Designing a minibinder against a WYL domain-containing protein

The binder covered a long loop and adjacent strand residues near the C-terminus of its target, a WYL domain-containing protein from Kiritimatiellota. The sequence used may represent only one domain.

Target: MIEQMLRQAVLGKNLIEFDYQGGTKVVEPHMVAHNMQGHILLSAWFVRGDRKFNEEGWQEYMLAGISKLKILPETFPKARFGYNPMDDRKYANIQFCL

Starting binder, 88 residues: SALRERLIKEARARLQSAFKKLMELEDEGDSEEVFQKFVAAGLRLRAVASDKSKSEEEVKKAHDEAEKAVAEVNKEYEEVMRRRRAAQ

Backbone model:
Amino acid sequence: MIEQMLRQAVLGKNLIEFDYQGGTKVVEPHMVAHNMQGHILLSAWFVRGDRKFNEEGWQEYMLAGISKLKILPETFPKARFGYNPMDDRKYANIQFCL
Amino acid sequence: SALRERLIKEARARLQSAFKKLMELEDEGDSEEVFQKFVAAGLRLRAVASDKSKSEEEVKKAHDEAEKAVAEVNKEYEEVMRRRRAAQ
């Protein structure tokens, strides 16, 4: 179910809110993909929330650690600089993306 | 078709090489506009690569758009590098 919500948010370019490692995050979700170790990651641009050290811009969140996911009505207009829809060297399998 | 697969493979490799140059630009100059064209070309290429029902014409169009995006990245890359050297 969380993957379906992330797919909706990525395709709709909606911001999402979720809890991760004890903090609340609001991000621009760009891609959901498997890394080379088989973990499913959300590649997203951090916008606001409970910021951890060096949590600026591009972040990767393990789907297994995401809880209380909400799709926000707020949207983003385009991909953030640094997004690569063809990056098959970093990811084993891209499930969905912008 | 052999042509389809060659065009997709060639365009993918060219876009990946262009991405490395884009990351050296960050947000300097007209890099944002060029970056968005790169993203659009990449997404179109993914669309044709993932859908075998796309015509040969559509695949060629995606390839040509990728080549155009690559050319714009190369042009912007050279302009920014020239400016950086002039500022030293």

The binder's first two helices met this surface between the target's Lys78 and Leu98. Below, residues numbered 78 or higher belong to the target, and lower numbers to the binder. All structures and changes in binding came from computation, not experiment. Each step edited the best design so far, the incumbent, and was compared with it.

Step 1. Gly42 to Phe, in helix 2, lowered predicted affinity sharply. The glycine had just grazed the target's Pro85 and Met86, and the variant could not be placed reliably on the target. The helix probably ran too close to the loop to admit an aromatic ring.

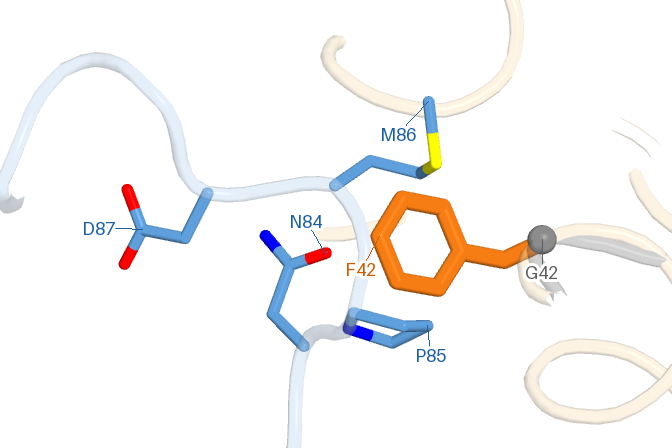
Gly42 to Phe overlaid on the earlier pose near Pro85 and Met86, with the old side chain gray, the new orange and target residues blue. Only one of the repeated predictions is pictured each time, with dashes for its possible hydrogen bonds; only those that persist from model to model count as bonds in the text.

Step 2. Gly42 to Ala raised predicted affinity and was kept. The added methyl group rested against Pro85 and Met86, and the binder's Leu15 also reached Met86. Alanine probably filled a shallow hydrophobic gap, and it favors a helix more than glycine does.

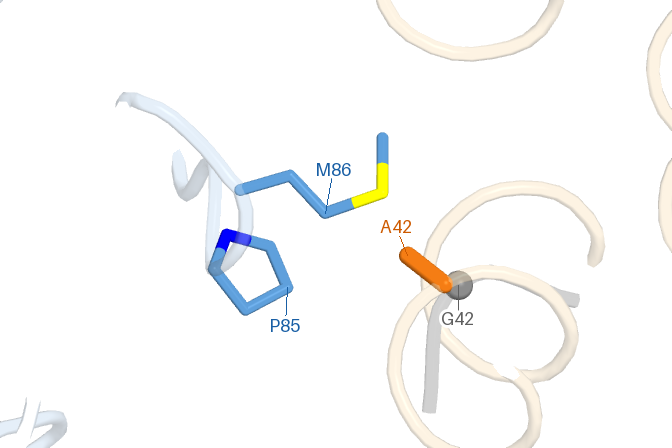
Gly42 to Ala beside the target's Pro85 and Met86.

Step 3. With Gln16 to Asn, Glu26 to Gly, Glu28 to Asp and Ala47 to Glu, the variant outperformed the incumbent in silico, and all four edits were carried forward. In helix 1, the shorter amide at 16 kept a hydrogen bond to the Met86 backbone and exchanged another with Asp88 for one with Asn84. Gly26, in a binder loop, brushed Phe81, while positions 28 and 47 made no lasting contact. The new bond may have helped, but no edit was isolated.

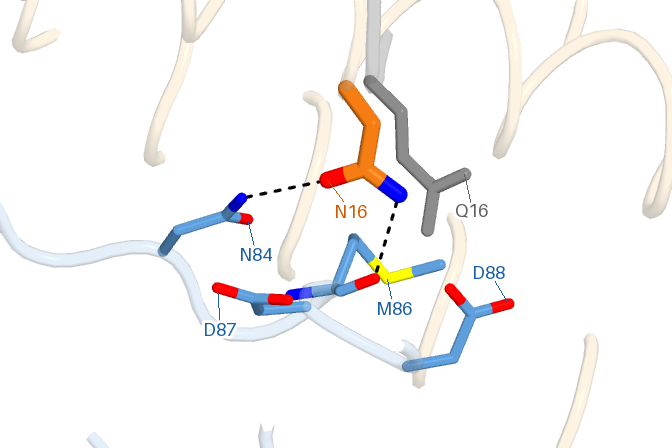
Gln16 to Asn near the target's Asn84, Met86 and Asp88.

Step 4. Predicted affinity fell with Arg12 to Glu, in helix 1. Arginine had lain against Met86 and Asp88, forming a salt bridge with the latter, whereas glutamate only skimmed Met86. The charge reversal presumably replaced attraction to Asp88 with repulsion.

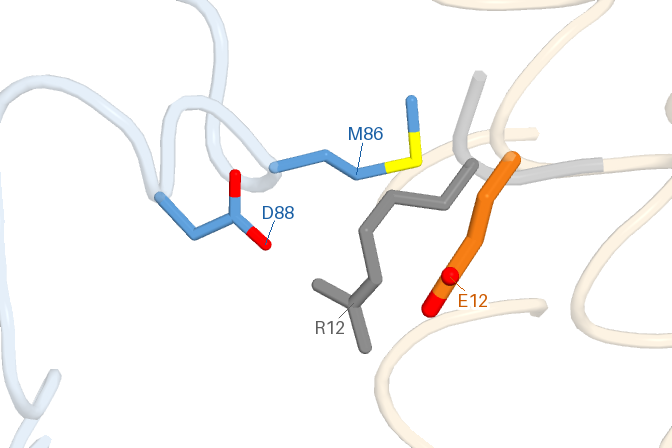
Arg12 to Glu beside the target's Met86 and Asp88.

Step 5. Phe35 to Ala, in helix 2, underperformed badly in silico. The ring had spanned Arg80, Phe81 and Tyr83, but alanine reached only Phe81. The binder's Val39 and Leu43 also lost contact with Ala79 and Leu98, respectively, suggesting that the ring helped seat the whole helix.

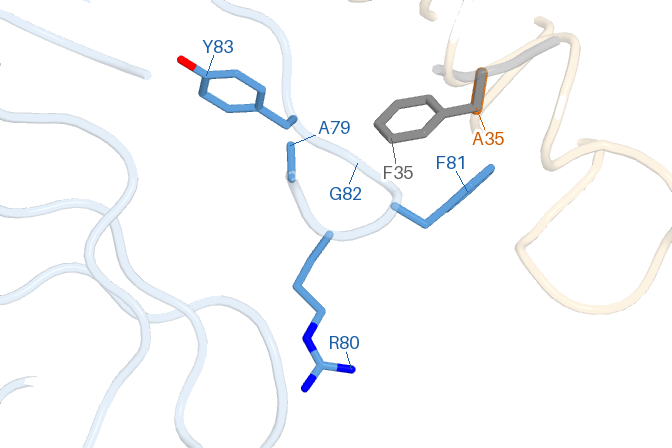
Phe35 to Ala against the target's Ala79 to Tyr83.

Step 6. Arg46 to Phe, Lys68 to Ala and Ala69 to Val together raised predicted affinity, giving a new incumbent. At 46, in helix 2, phenylalanine gave up a hydrogen bond to the Ile94 backbone, retained contact with Ile94 and Cys97, and added Met86. A ring plausibly suited this nonpolar patch. The other two edits lay in helix 3, without steady target contact, although an indirect contribution remained possible.

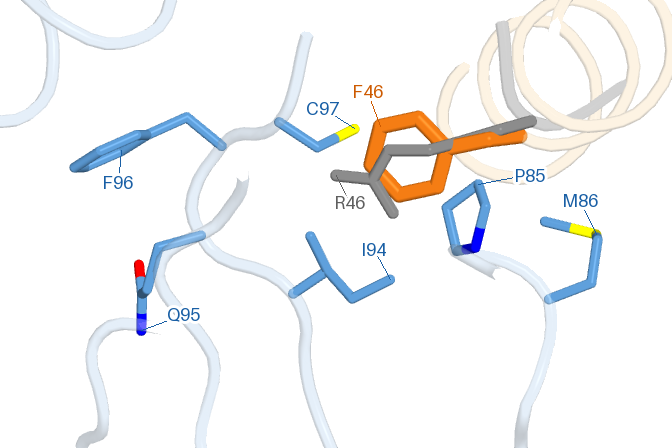
Arg46 to Phe near the target's Met86, Ile94 and Cys97.

Step 7. Arg12 to Ser, Met23 to Leu and Gln36 to Ala brought a large fall in predicted affinity. Ser12 lost Asp88 and scarcely reached Met86, while Leu23, in helix 1, held Phe81 but lost Gly82. Ala36, in helix 2, gave up both the contact with Lys78 and a hydrogen bond to the Ala79 backbone. Any of these losses could have mattered.

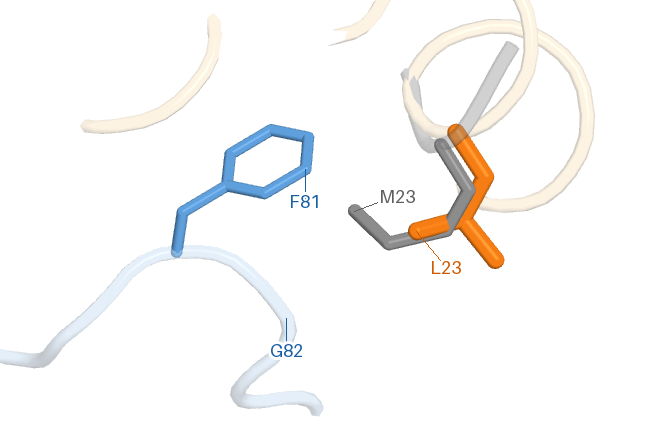
Met23 to Leu beside the target's Phe81 and Gly82.

Step 8. A variant combining Leu15 to Glu, Met23 to Glu, Gln36 to Tyr and Phe46 to Leu underperformed severely in silico. No dependable binding arrangement emerged. The edits put charges where nonpolar side chains had met Met86 and Phe81, replaced the amide that bonded to Ala79, and shrank the side chain facing Ile94, leaving several possible causes.

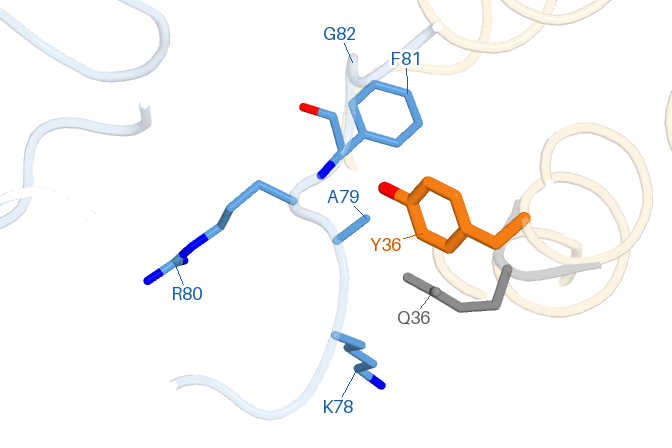
Gln36 to Tyr overlaid on the earlier pose near the target's Lys78 and Ala79.

Step 9. Predicted affinity fell with Arg12 to Glu, Leu22 to Ile, Asp27 to Asn and Leu43 to Trp. Ile22 met Phe81 more fully, Asn27 left it, and Trp43, in helix 2, traded Pro85 for Cys97 while keeping Leu98. The binder's Leu45 and Phe46 lost Met86. Glu12 again lacked the Asp88 contact and had been unfavorable alone, so the tryptophan's effect remained uncertain.

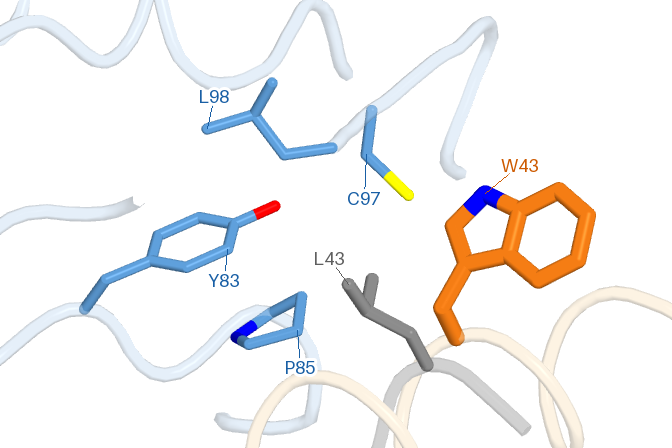
Leu43 to Trp near the target's Pro85, Cys97 and Leu98.

Step 10. Asn16 to Gln, Gly26 to Glu, Phe35 to Tyr and Ala42 to Ser sent predicted affinity steeply down. The modelled complex was too uncertain to show new contacts. Two hydroxyl groups had been introduced where nonpolar side chains met Phe81, Tyr83 and Pro85, and burying either without a partner could have been costly.

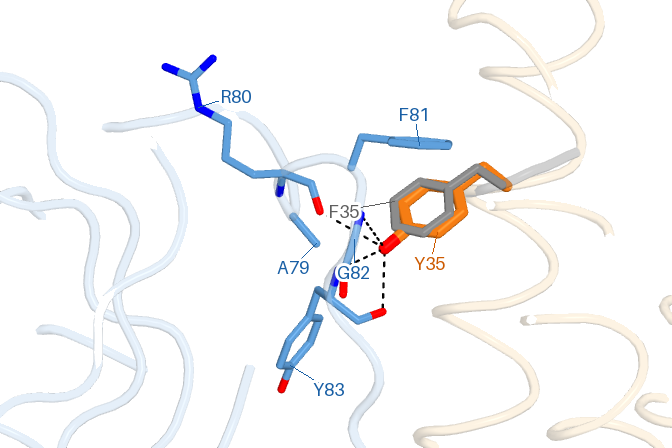
Phe35 to Tyr beside the target's Ala79 to Tyr83.

Step 11. Val39 to Trp, in helix 2, greatly underperformed the incumbent in silico. Valine had nestled against Ala79 and Tyr83, but the tryptophan variant found no convincing position on the target. The space probably could not hold an indole ring.

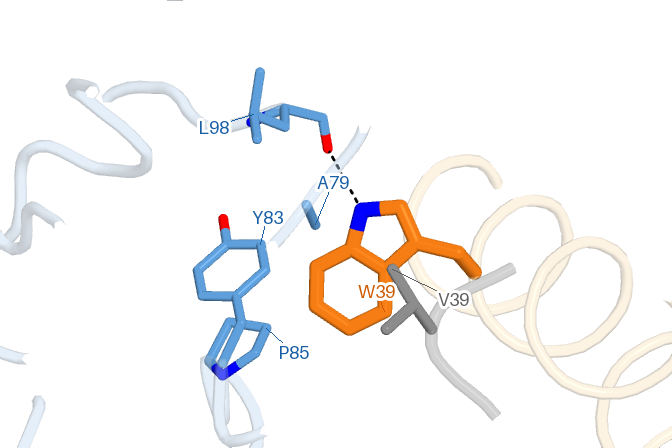
Val39 to Trp near the target's Ala79 and Tyr83.

Step 12. Predicted affinity dropped heavily with Phe19 to Trp, Asp27 to Asn and Leu43 to Pro. Trp19, in helix 1, kept Gly82 and Asn84 and added a hydrogen bond to the Tyr83 backbone, while Asn27 retained Phe81. Pro43 exchanged Leu98 for Cys97, and the binder's Asn16 lost both hydrogen bonds. Proline may have distorted helix 2, though the larger ring could also have displaced helix 1.

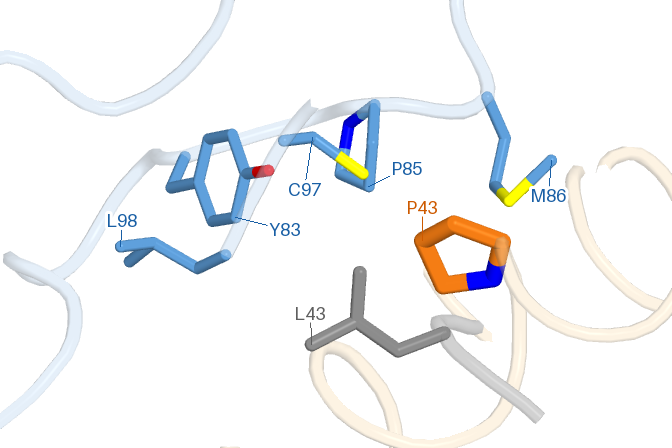
Leu43 to Pro near the target's Pro85, Cys97 and Leu98.

Step 13. Asn16 to His caused a large fall in predicted affinity. Histidine lay against Arg89, abandoning the hydrogen bonds to Asn84 and the Met86 backbone, and the binder's Arg12 lost Asp88. The ring apparently could not reproduce the small amide's bonding geometry.

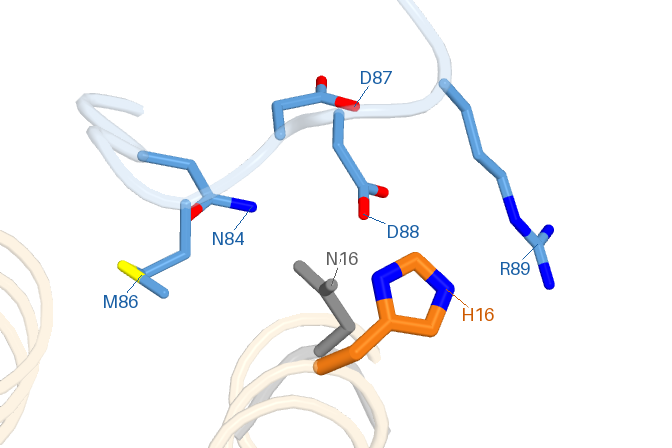
Asn16 to His near the target's Asn84, Met86 and Arg89.

Step 14. Together, Arg12 to Gln, Phe35 to Leu and Gln36 to Glu performed far below the incumbent in silico. With no trustworthy complex, the cause could only be inferred. The edits removed the positive charge near Asp88, the ring against Phe81 and Tyr83, and the side-chain hydrogen bond donor near the Ala79 backbone.

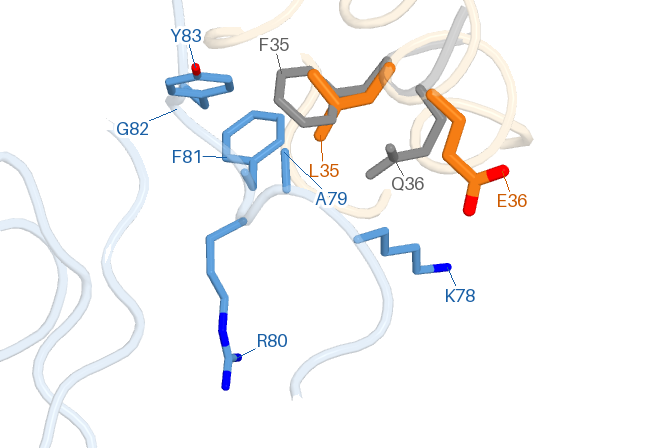
Phe35 to Leu and Gln36 to Glu overlaid on the earlier pose along the target's Lys78 to Tyr83.

Step 15. Asn16 to Gln, Phe35 to Tyr and Leu43 to Ala lowered predicted affinity. Gln16 again bonded to Asp88 in place of Asn84, and Ala43 lost Pro85 and hardly reached Leu98. Tyr35 formed hydrogen bonds to the backbone of Arg80, Gly82 and Tyr83, but these did not offset the combined changes. Since Gln16 and Tyr35 allowed a modelled complex here, suspicion for step 10 shifted toward Ser42 or Glu26.

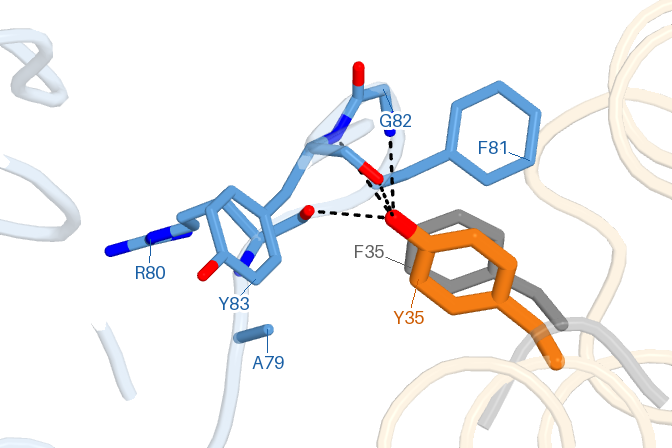
Phe35 to Tyr near the target's Arg80, Gly82 and Tyr83.

Step 16. With Asn16 to Arg, Leu22 to Met, Gln36 to Lys and Ala42 to Gln, predicted affinity plunged. The binder's placement became unreliable. Both hydrogen-bonding amides had become positive charges, near the target's Arg89 and Lys78, and glutamine may have crowded Pro85.

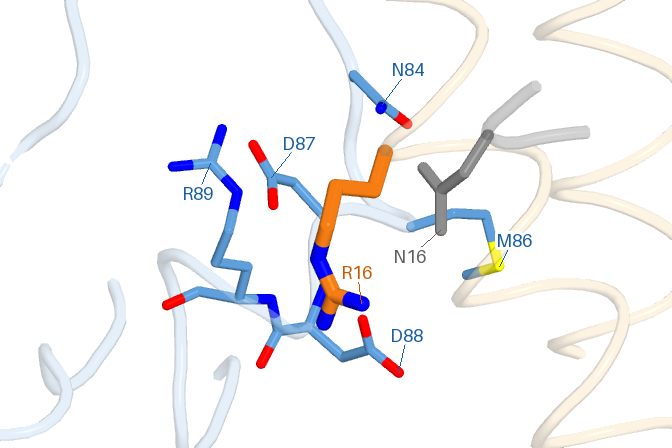
Asn16 to Arg overlaid on the earlier pose near the target's Asn84, Met86 and Arg89.

Step 17. Gly26 to Glu left predicted affinity essentially unchanged, and the incumbent stayed. Only a faint contact with Phe81 disappeared. This suggested that position 26 had contributed little to either the gain in step 3 or the loss in step 10.

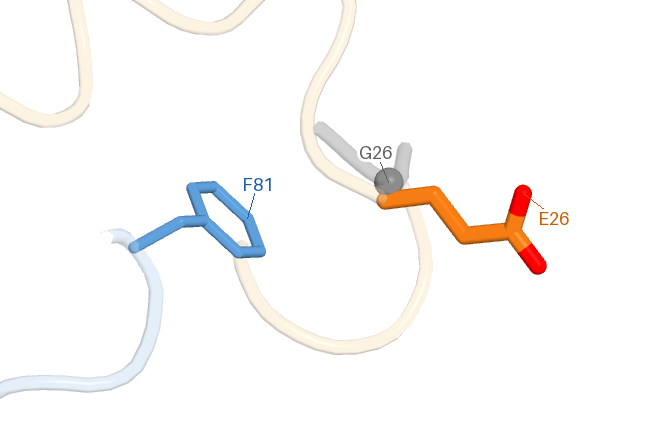
Gly26 to Glu near the target's Phe81.

Step 18. Gly26 to Ala, Asp27 to Gly and Phe38 to Glu underperformed by a wide margin in silico. No credible complex was obtained. Asp27 had touched Phe81, and Phe38, in helix 2, had covered Asn84. Replacing that ring with a charge was a plausible cause, although the loop edits could have contributed.

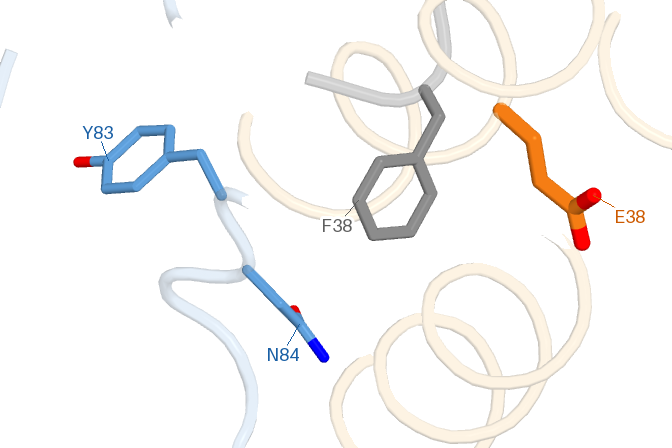
Phe38 to Glu overlaid on the earlier pose near the target's Tyr83 and Asn84.

Step 19. Leu15 to Tyr, Gln36 to Asn and Ala42 to Leu reduced predicted affinity drastically. The variant could not be positioned with confidence. Larger side chains at 15 and 42 may have crowded Met86 and Pro85, and the shortened amide at 36 may have fallen short of Ala79.

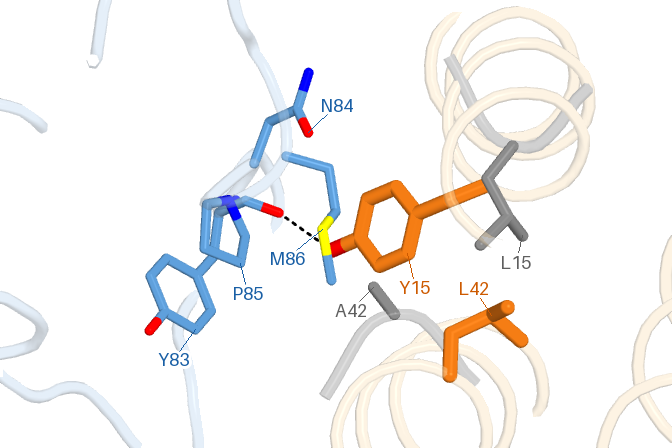
Leu15 to Tyr and Ala42 to Leu overlaid on the earlier pose near the target's Pro85 and Met86.

The best design emerged from step 6 and far outperformed the starting binder in silico, with a confidently modelled interface. It carried Asn16, Gly26, Asp28, Ala42, Phe46, Glu47, Ala68 and Val69.

Final binder: SALRERLIKEARARLNSAFKKLMELGDDGDSEEVFQKFVAAALRLFEVASDKSKSEEEVKKAHDEAEAVVAEVNKEYEEVMRRRRAAQ

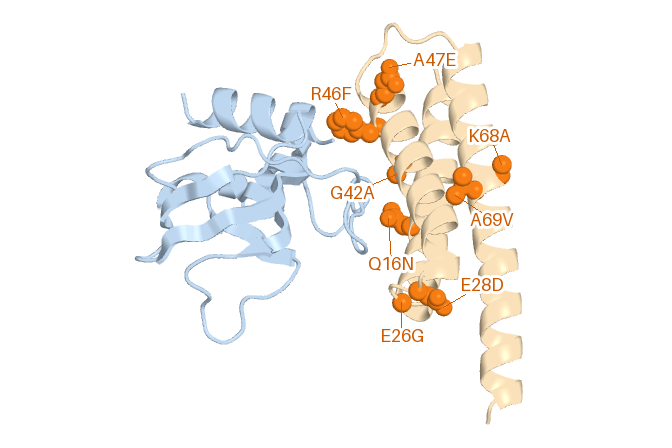
The final complex, with the target pale blue, the binder pale orange and side chains that differ from the start as orange spheres.

The predictions favored a binder closely fitted to the target's loop. Single edits gave the clearest preferences: a phenylalanine at 35 against Phe81 and Tyr83, a compact valine at 39 against Ala79 and Tyr83, an alanine at 42 against Pro85, a small amide at 16 bonding to Asn84 and the Met86 backbone, and arginine at 12 beside Asp88. Combined edits gave weaker support for Phe46 over Met86, Ile94 and Cys97, for Gln36 at the Ala79 backbone, and for nonpolar side chains at 19, 23, 38 and 43. Position 26 accepted glycine or glutamate. The predictions argued against bulky rings at 39 or 42, histidine at 16, a negative charge at 12, and removal of the ring at 35.